User: The target is an ABM domain-containing protein from Arthrobacter, and the binder is a nanobody.

Target sequence: MRSSCWSDVPLPRKKPKLILEHATLTIRPDGHEAFLAAFPQIRAHLVASRGCRSVDLYPSVDREDVYLLRVAWDTLEDHTEVFPGSEHGRAVLAELQDHVQSLDIVHFGGVPVSTSA

Starting nanobody: QLQLVESGGGLVQAGGSMRLSCAASGTISNYVMGWHRQAPGKQRELVAKILLKYPSYDDSVKGRFTISRDNTKNTVYLQMNSLKVEDTAVYYCAARNIYISPIRYWGQGTQVTVSS

Structure prediction before any mutation:
Amino acid sequence: MRSSCWSDVPLPRKKPKLILEHATLTIRPDGHEAFLAAFPQIRAHLVASRGCRSVDLYPSVDREDVYLLRVAWDTLEDHTEVFPGSEHGRAVLAELQDHVQSLDIVHFGGVPVSTSA
Amino acid sequence: QLQLVESGGGLVQAGGSMRLSCAASGTISNYVMGWHRQAPGKQRELVAKILLKYPSYDDSVKGRFTISRDNTKNTVYLQMNSLKVEDTAVYYCAARNIYISPIRYWGQGTQVTVSS
């Protein structure tokens, strides 16, 4: 399930740098159905957030209580500075607090490492 | 910038209880708060952390220690029960922004000494 965030911008003066957020979510063992029922609201807030390009949720294949939330952002600051102070960021945390026991976030650059040497 | 100040450490007999406090200079609601400890000659280790309202613990302290937070007072607590000599360490309060992995802020530490 993939959705697009914001509308495409015109050919810009300079293309924004892509940042990939990988959030590993550990859900309480008896809470998966409730979490998945709440996720559409979480996703809607992320999609509406400044700089969000895409939002995808993947279940772990070898950990029953784990999901990967993968969010593409225009800039790191859109996620780490703008989002937390926004009403969308506050709403996402309010939704997560009843479901998520662990939240580990790592950010990656969106340009793959070249393998030509 | 967030400053963290621990209090409540001291000398306690084995089997006893102690409560540590960590006062933050600002809002902690966007932080994962934690307690780490460092025994003499050992590396600093995570003891407990609390993400939003969900605590988690190192196996060595489960059932004996309880972390809690009061966001209205910008304070985090560690209730330590059934203390053992091996719990002797300097205990540090730590704060990590929920959205960024590295721990950003450390307190100065408070000594806990458990005597038999």
């Amino acid at each position: 399930m993939r959705s697009s965030c914001w509308s495409d911008v015109p050919l810009p003066r300079k293309k924004p740098k892509l940042i990939l957020e990988h959030a590993t979510l550990t859900i309480r063992p008896d809470g998966h159905e409730a979490f998945l029922a709440a996720f559409p609201q979480i996703r809607a807030h992320l999609v509406a957030s400044r700089g969000c390009r895409s939002v995808d949720l993947y279940p772990s294949v070898d950990r029953e209580d784990v999901y990967l939330l993968r969010v593409a952002w225009d800039t790191l600051e859109d996620h780490t500075e703008v989002f937390p102070g926004s009403e969308h960021g506050r709403a996402v945390l309010a939704e997560l607090q009843d479901h998520v026991q662990s939240l580990d976030i790592v950010h990656f650059g969106g340009v793959p490492v070249s393998t030509s040497a | 910038q967030l400053q963290l100040v621990e209090s409540g450490g001291g000398l306690v007999q084995a089997g006893g209880s102690m409560r540590l406090s960590c006062a933050a200079s600002g809002t902690i609601s966007n932080y994962v708060m934690g307690w780490h400890r460092q025994a003499p000659g050992k590396q600093r280790e995570l003891v407990a952390k609390i993400l939003l309202k969900y605590p988690s613990y190192d196996d060595s302290v489960k059932g004996r220690f309880t972390i809690s937070r009061d966001n209205t007072k910008n304070t985090v607590y560690l209730q330590m029960n059934s203390l053992k000599v091996e719990d002797t360490a300097v205990y540090y309060c730590a704060a990590r922004n929920i959205y960024i992995s590295p721990i950003r802020y450390w307190g100065q530490g408070t000594q806990v000494t458990v005597s038999s």

Where do they meet?

Expert: The site spans target helix residues, including H79, T80, F83, P84, L93 and Q97, a loop carrying D98, and a strand running from Q101. All structures and binding effects here are computed, not measured. Nanobody numbering is sequential along the chain.

User: Binder Y54 in CDR2 touches target D98, V100 and Q101 and hydrogen-bonds to the D98 backbone. Would Y54A be preferred over the start?

Expert: Yes, it is predicted to bind far better and becomes the template, the design that later mutants build on and are compared with. A54 keeps only target Q101, while binder L52 gains target L93. Removing bulk may let CDR2 settle better.

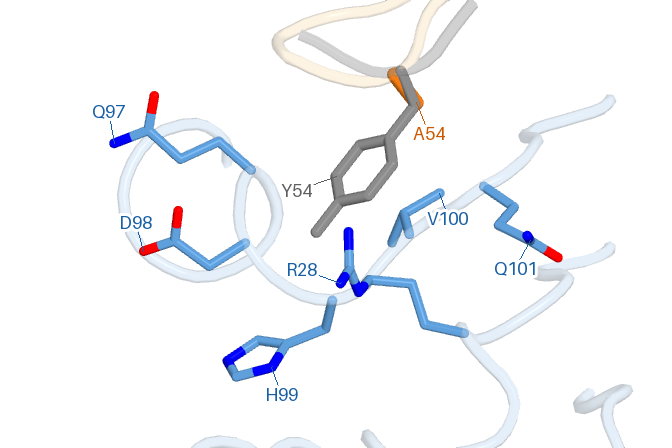
Y54A near target D98, V100 and Q101, with the old side chain gray, the new one orange and target residues blue. Each close-up shows one of several predicted models, with close polar atoms joined by dashes; the text follows the consensus of the predictions, so the two can differ.

User: Binder L52 rests against target L93, L96 and Q97, and A54 against target Q101. Good or bad for binding: L52M+A54R?

Expert: Bad, by prediction. M52 loses target L96, and binder L51 loses target S102 and L103. R54 sits beside target R28, so repulsion between positive charges may contribute.

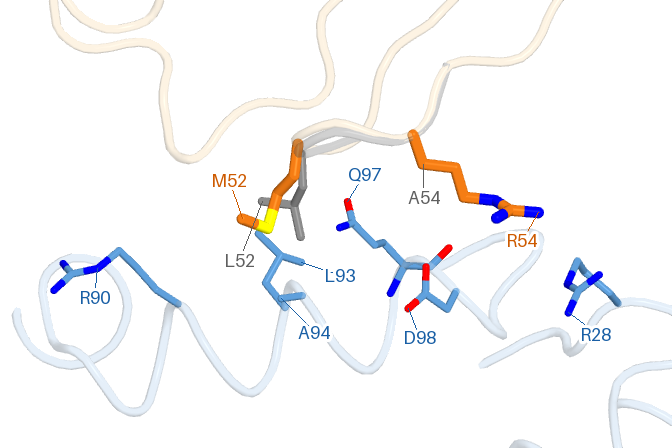
L52M+A54R near target R28, L93 and Q97, with the old binder laid onto the new pose.

User: Binder K53 touches target Q97 and forms a salt bridge with D98, while Y99 in CDR3 meets target H79, F83, P84 and I105. Tighter or looser after K53N+Y99L?

Expert: Far looser, as modelled. No reliable pose emerges. Losing the charge, the aromatic ring or both could be responsible.

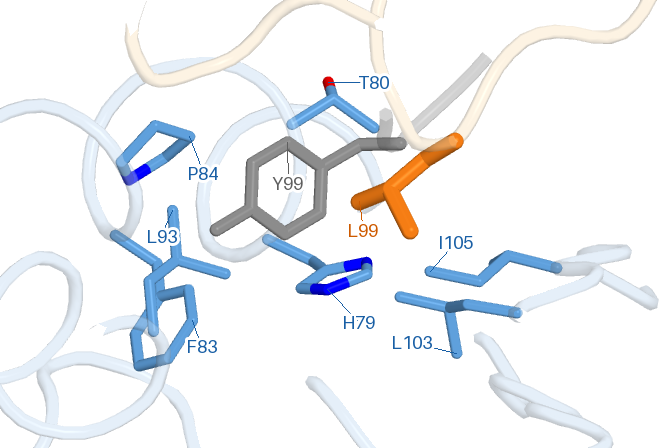
Y99L laid onto the earlier pose, near target H79, F83 and P84.

User: Would K53V alone, replacing that partner of target Q97 and D98, be preferred over the template?

Expert: No, the template is predicted to bind far better. V53 still touches target Q97 and adds a backbone hydrogen bond to it, so the missing salt bridge is the likely cost.

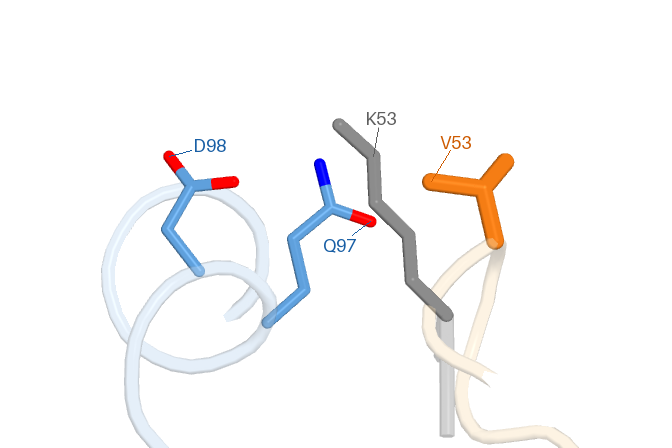
K53V beside target Q97 and D98.

User: Binder N30 in CDR1 grazes target P84 and L93, and A54 touches target Q101. Is N30Y+A54S good or bad?

Expert: Good for predicted binding, and this mutant becomes the template. Y30 lies against target P84, while S54 keeps target Q101 and hydrogen-bonds to the V100 backbone. Aromatic rings often stack well on proline, but either replacement could supply the gain.

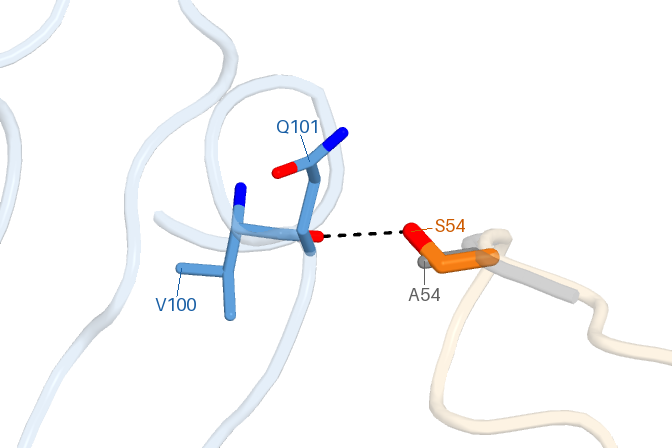
A54S beside target V100 and Q101.

User: Binder L52 contacts target L93, L96 and Q97, and I100 contacts target T80. Tighter or looser after L52I+I100A?

Expert: Much looser, by prediction. I52 loses target L96 and A100 hardly reaches target T80, suggesting poorer packing in both places.

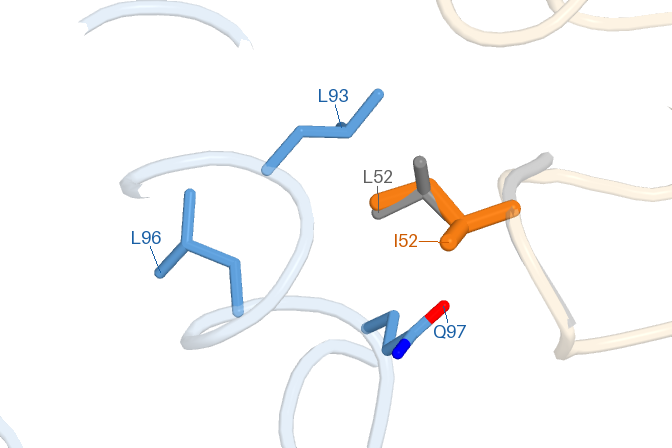
L52I near target L93, L96 and Q97.

User: Binder S29 brushes target L93, and Y99 covers target H79, T80, F83, P84 and I105. Would S29I+Y99D be preferred?

Expert: No, its computed binding is far weaker. Its placement is uncertain, but a charged aspartate probably suits the ring's largely nonpolar patch poorly.

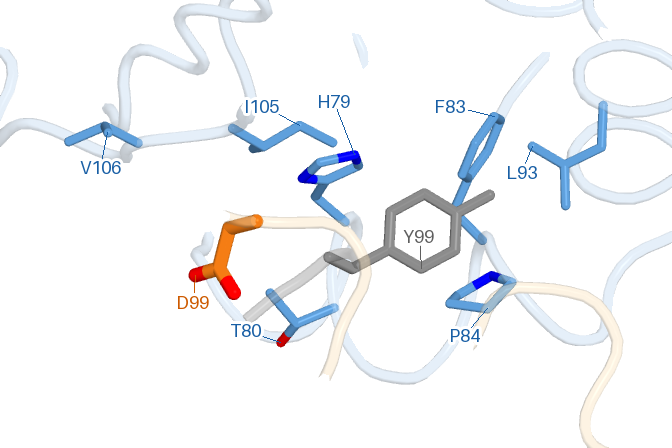
Y99D laid onto the earlier pose, near target F83, P84 and I105.

User: Good or bad: K53H+Y99S, changing that same ring and the lysine paired with target D98?

Expert: Very bad, the prediction says, with no dependable pose. Histidine is mostly uncharged and serine is small, so plausibly neither does its predecessor's job.

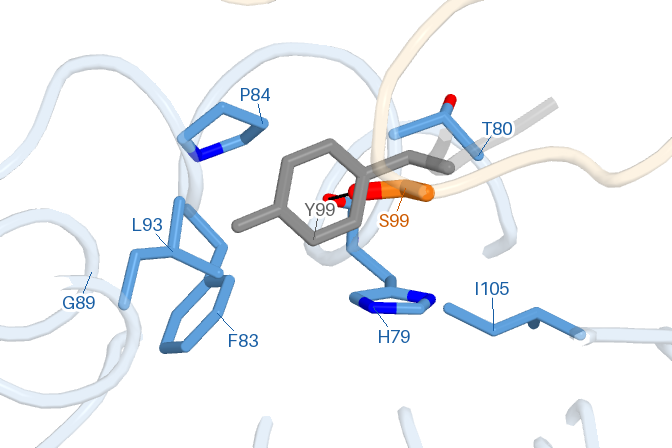
Y99S near target H79, F83 and P84.

User: Binder I98 leans on target L103, and Y99 on the patch around target F83. Tighter or looser after I98V+Y99F?

Expert: Looser, as computed. Both keep the same partners, so the contacts do not explain it. The lost methyl or hydroxyl group may matter.

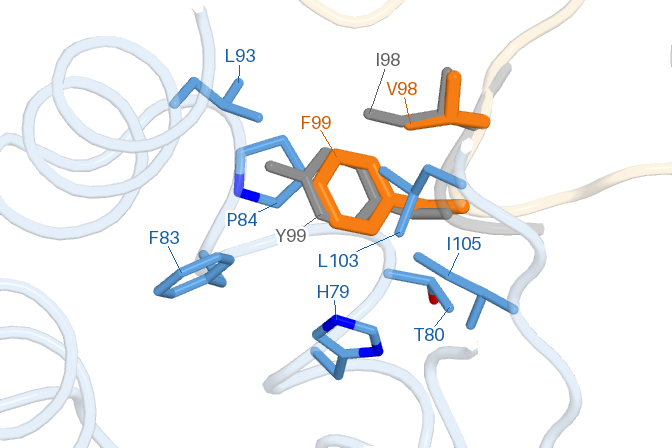
I98V+Y99F near target F83, P84 and L103.

User: Would I100D, at the contact with target T80, be preferred over the template?

Expert: No, neither is predicted to bind better, so I100 stays. D100 still touches target T80, suggesting that this contact does not require a hydrophobic side chain.

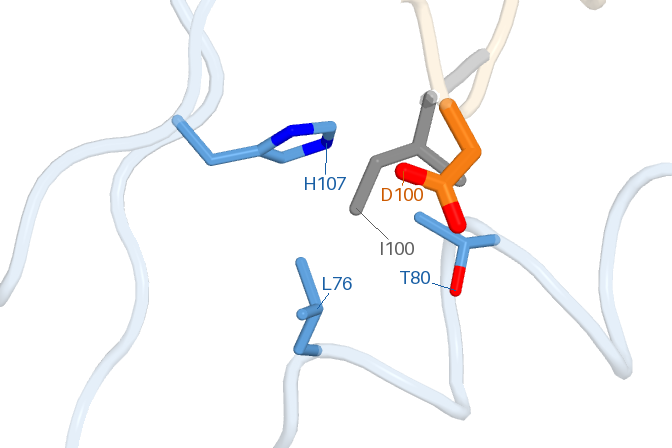
I100D near target L76, T80 and H107.

User: Binder S54 touches target Q101 and bonds to the V100 backbone, while I98 meets target L103. Good or bad: S54L+I98V?

Expert: Very bad for modelled binding. L54 loses the hydrogen bond and lies against target D98, H99 and V100, while V98 keeps target L103. Bulk at 54 again looks unwelcome, though valine may share the blame.

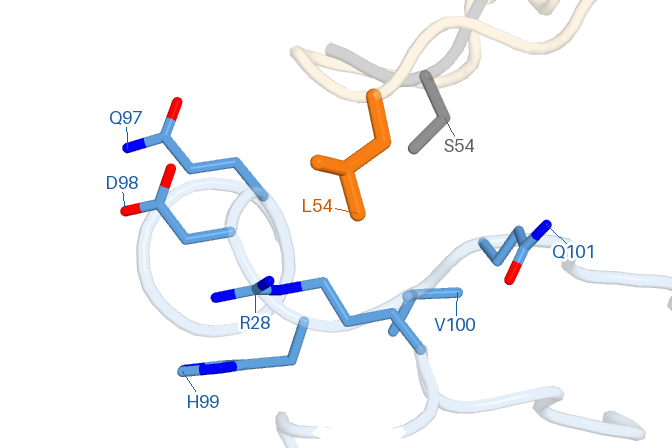
S54L near target D98, H99 and V100.

User: Tighter or looser after L52I+I100L, changing the contacts with target L93, L96 and Q97 and with target T80?

Expert: Looser, by prediction. L100 keeps target T80, but I52 again misses target L96. Isoleucine branches closer to the backbone, which may fit this helix less well.

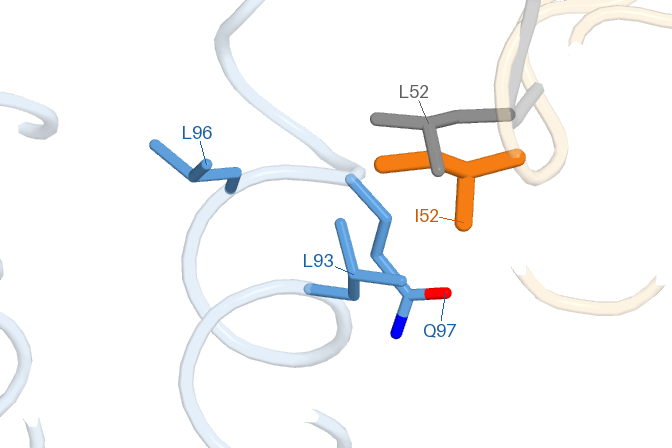
L52I beside target L93, L96 and Q97.

User: Binder Y30 rests on target P84. Would Y30D be preferred?

Expert: No, the template is expected to bind far better. D30 only skims target P84 and L93. This lone replacement suggests that a broad ring suits the proline much better than a short, charged group.

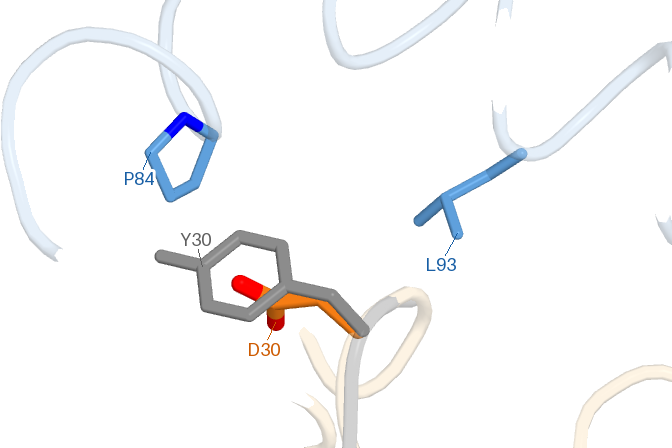
Y30D near target P84 and L93.

User: Binder I98 and I100 touch target L103 and T80, respectively. Good or bad: I98L+I100P?

Expert: Very bad, as modelled, and no trustworthy pose results. Proline restricts the backbone and may distort CDR3, though its effect is not isolated.

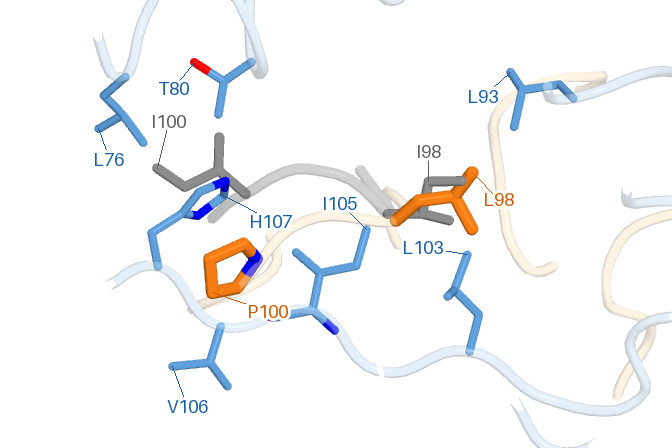
I98L+I100P near target T80 and L103.

User: Binder Y99 covers the patch around target F83, and I100 touches target T80. Tighter or looser after Y99D+I100P?

Expert: Far looser is the prediction. The binder cannot be placed with confidence. Losing the ring, adding a charge and constraining the loop could all contribute.

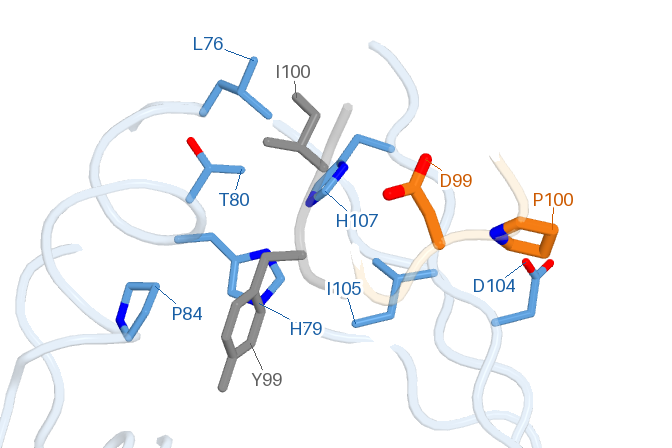
Y99D+I100P laid onto the earlier pose, near target H79, T80 and P84.

User: Binder S54 meets target Q101 and the V100 backbone, while binder P102 has no lasting target contact. Would S54A+P102N be preferred?

Expert: Yes, it is predicted to bind better and becomes the template. A54 keeps target Q101 but gives up the hydrogen bond, and N102 makes no consistent contact. The contacts do not explain the gain, though removing proline might relax CDR3.

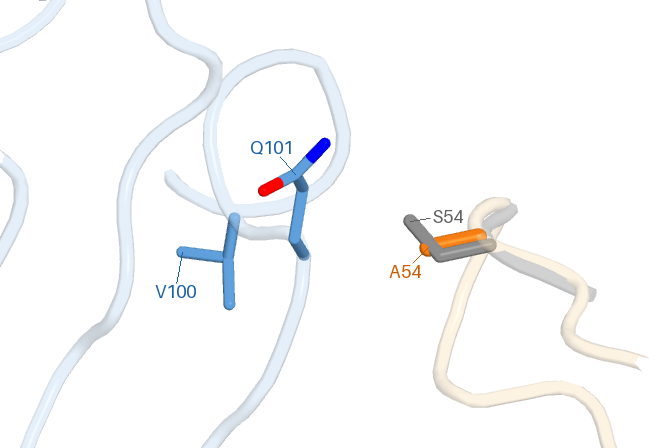
S54A beside target V100 and Q101.

User: Binder L52 sits against target L93, L96 and Q97, and I98 against target L103. Good or bad: L52N+I98M?

Expert: Bad, as computed. N52 hydrogen-bonds to target Q97 but loses L96, and M98 trades target L103 for L93. Binder K49 and K53 gain hydrogen bonds, yet K53 loses its salt bridge and L51 loses target S102. The new polar contacts apparently fail to compensate.

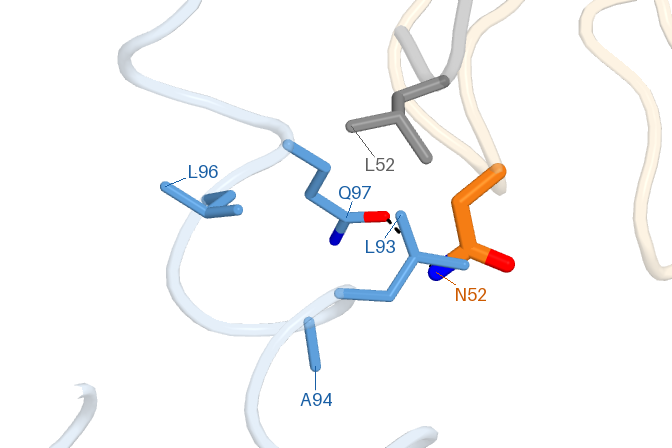
L52N near target L93, L96 and Q97.

User: Binder L51 touches target S102 and L103, and I98 shares the latter. Tighter or looser after L51I+I98V?

Expert: Looser, by prediction. Both keep target L103, but I51 loses target S102. Either replacement may worsen the fit along the strand.

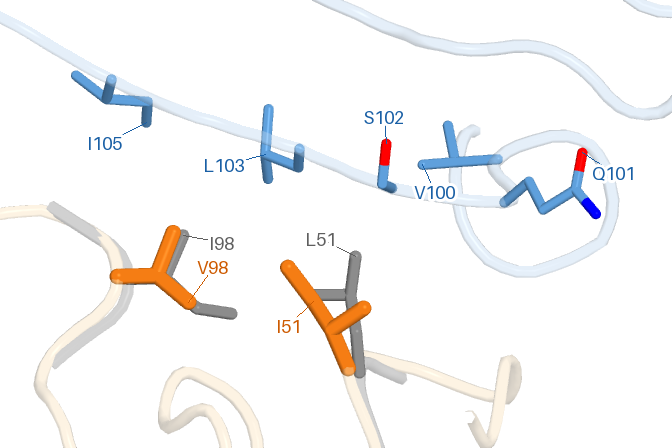
L51I+I98V near target S102 and L103.

User: Binder Y30 lies on target P84, while binder R96 has no regular target partner. Would Y30R+R96L be preferred?

Expert: No, the template is predicted to bind better. R30 still reaches target P84 and binder L96 finds no stable partner, but Y99 loses target I105. Losing the ring at 30 or shifting CDR3 could account for it.

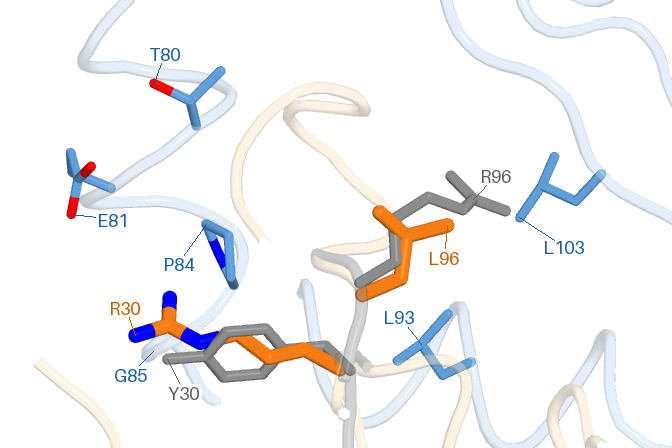
Y30R+R96L near target P84, L93 and L103.

User: Which design comes out best overall?

Expert: N30Y+Y54A+P102N, which is predicted to bind far better than the start, with a confidently modelled interface.

Final nanobody: QLQLVESGGGLVQAGGSMRLSCAASGTISYYVMGWHRQAPGKQRELVAKILLKAPSYDDSVKGRFTISRDNTKNTVYLQMNSLKVEDTAVYYCAARNIYISNIRYWGQGTQVTVSS

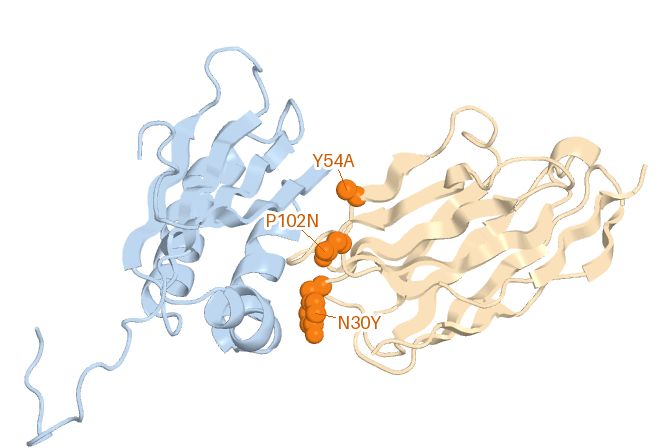
The final complex, with the target pale blue, the binder pale orange and side chains differing from the start as orange spheres.

User: What does this target want from a binder?

Expert: The predictions favor lysine at binder position 53 to pair with target D98, and tyrosine at 30 against target P84. They also favor a small residue at 54, beside target Q101. Single replacements support all three.

Combined replacements suggest keeping Y99 on the patch around target F83, L52 against target L93, L96 and Q97, and L51 and I98 on target L103. Binder position 100 accepts isoleucine or aspartate, and asparagine at 102 belongs to the best design without a demonstrated role of its own.

The predictions argue against bulk at 54, losing the positive charge at 53 and aspartate at 30. Less directly, they also disfavor nonaromatic residues at 99, proline at 100 and reshaping the hydrophobic side chains at 51, 52 and 98.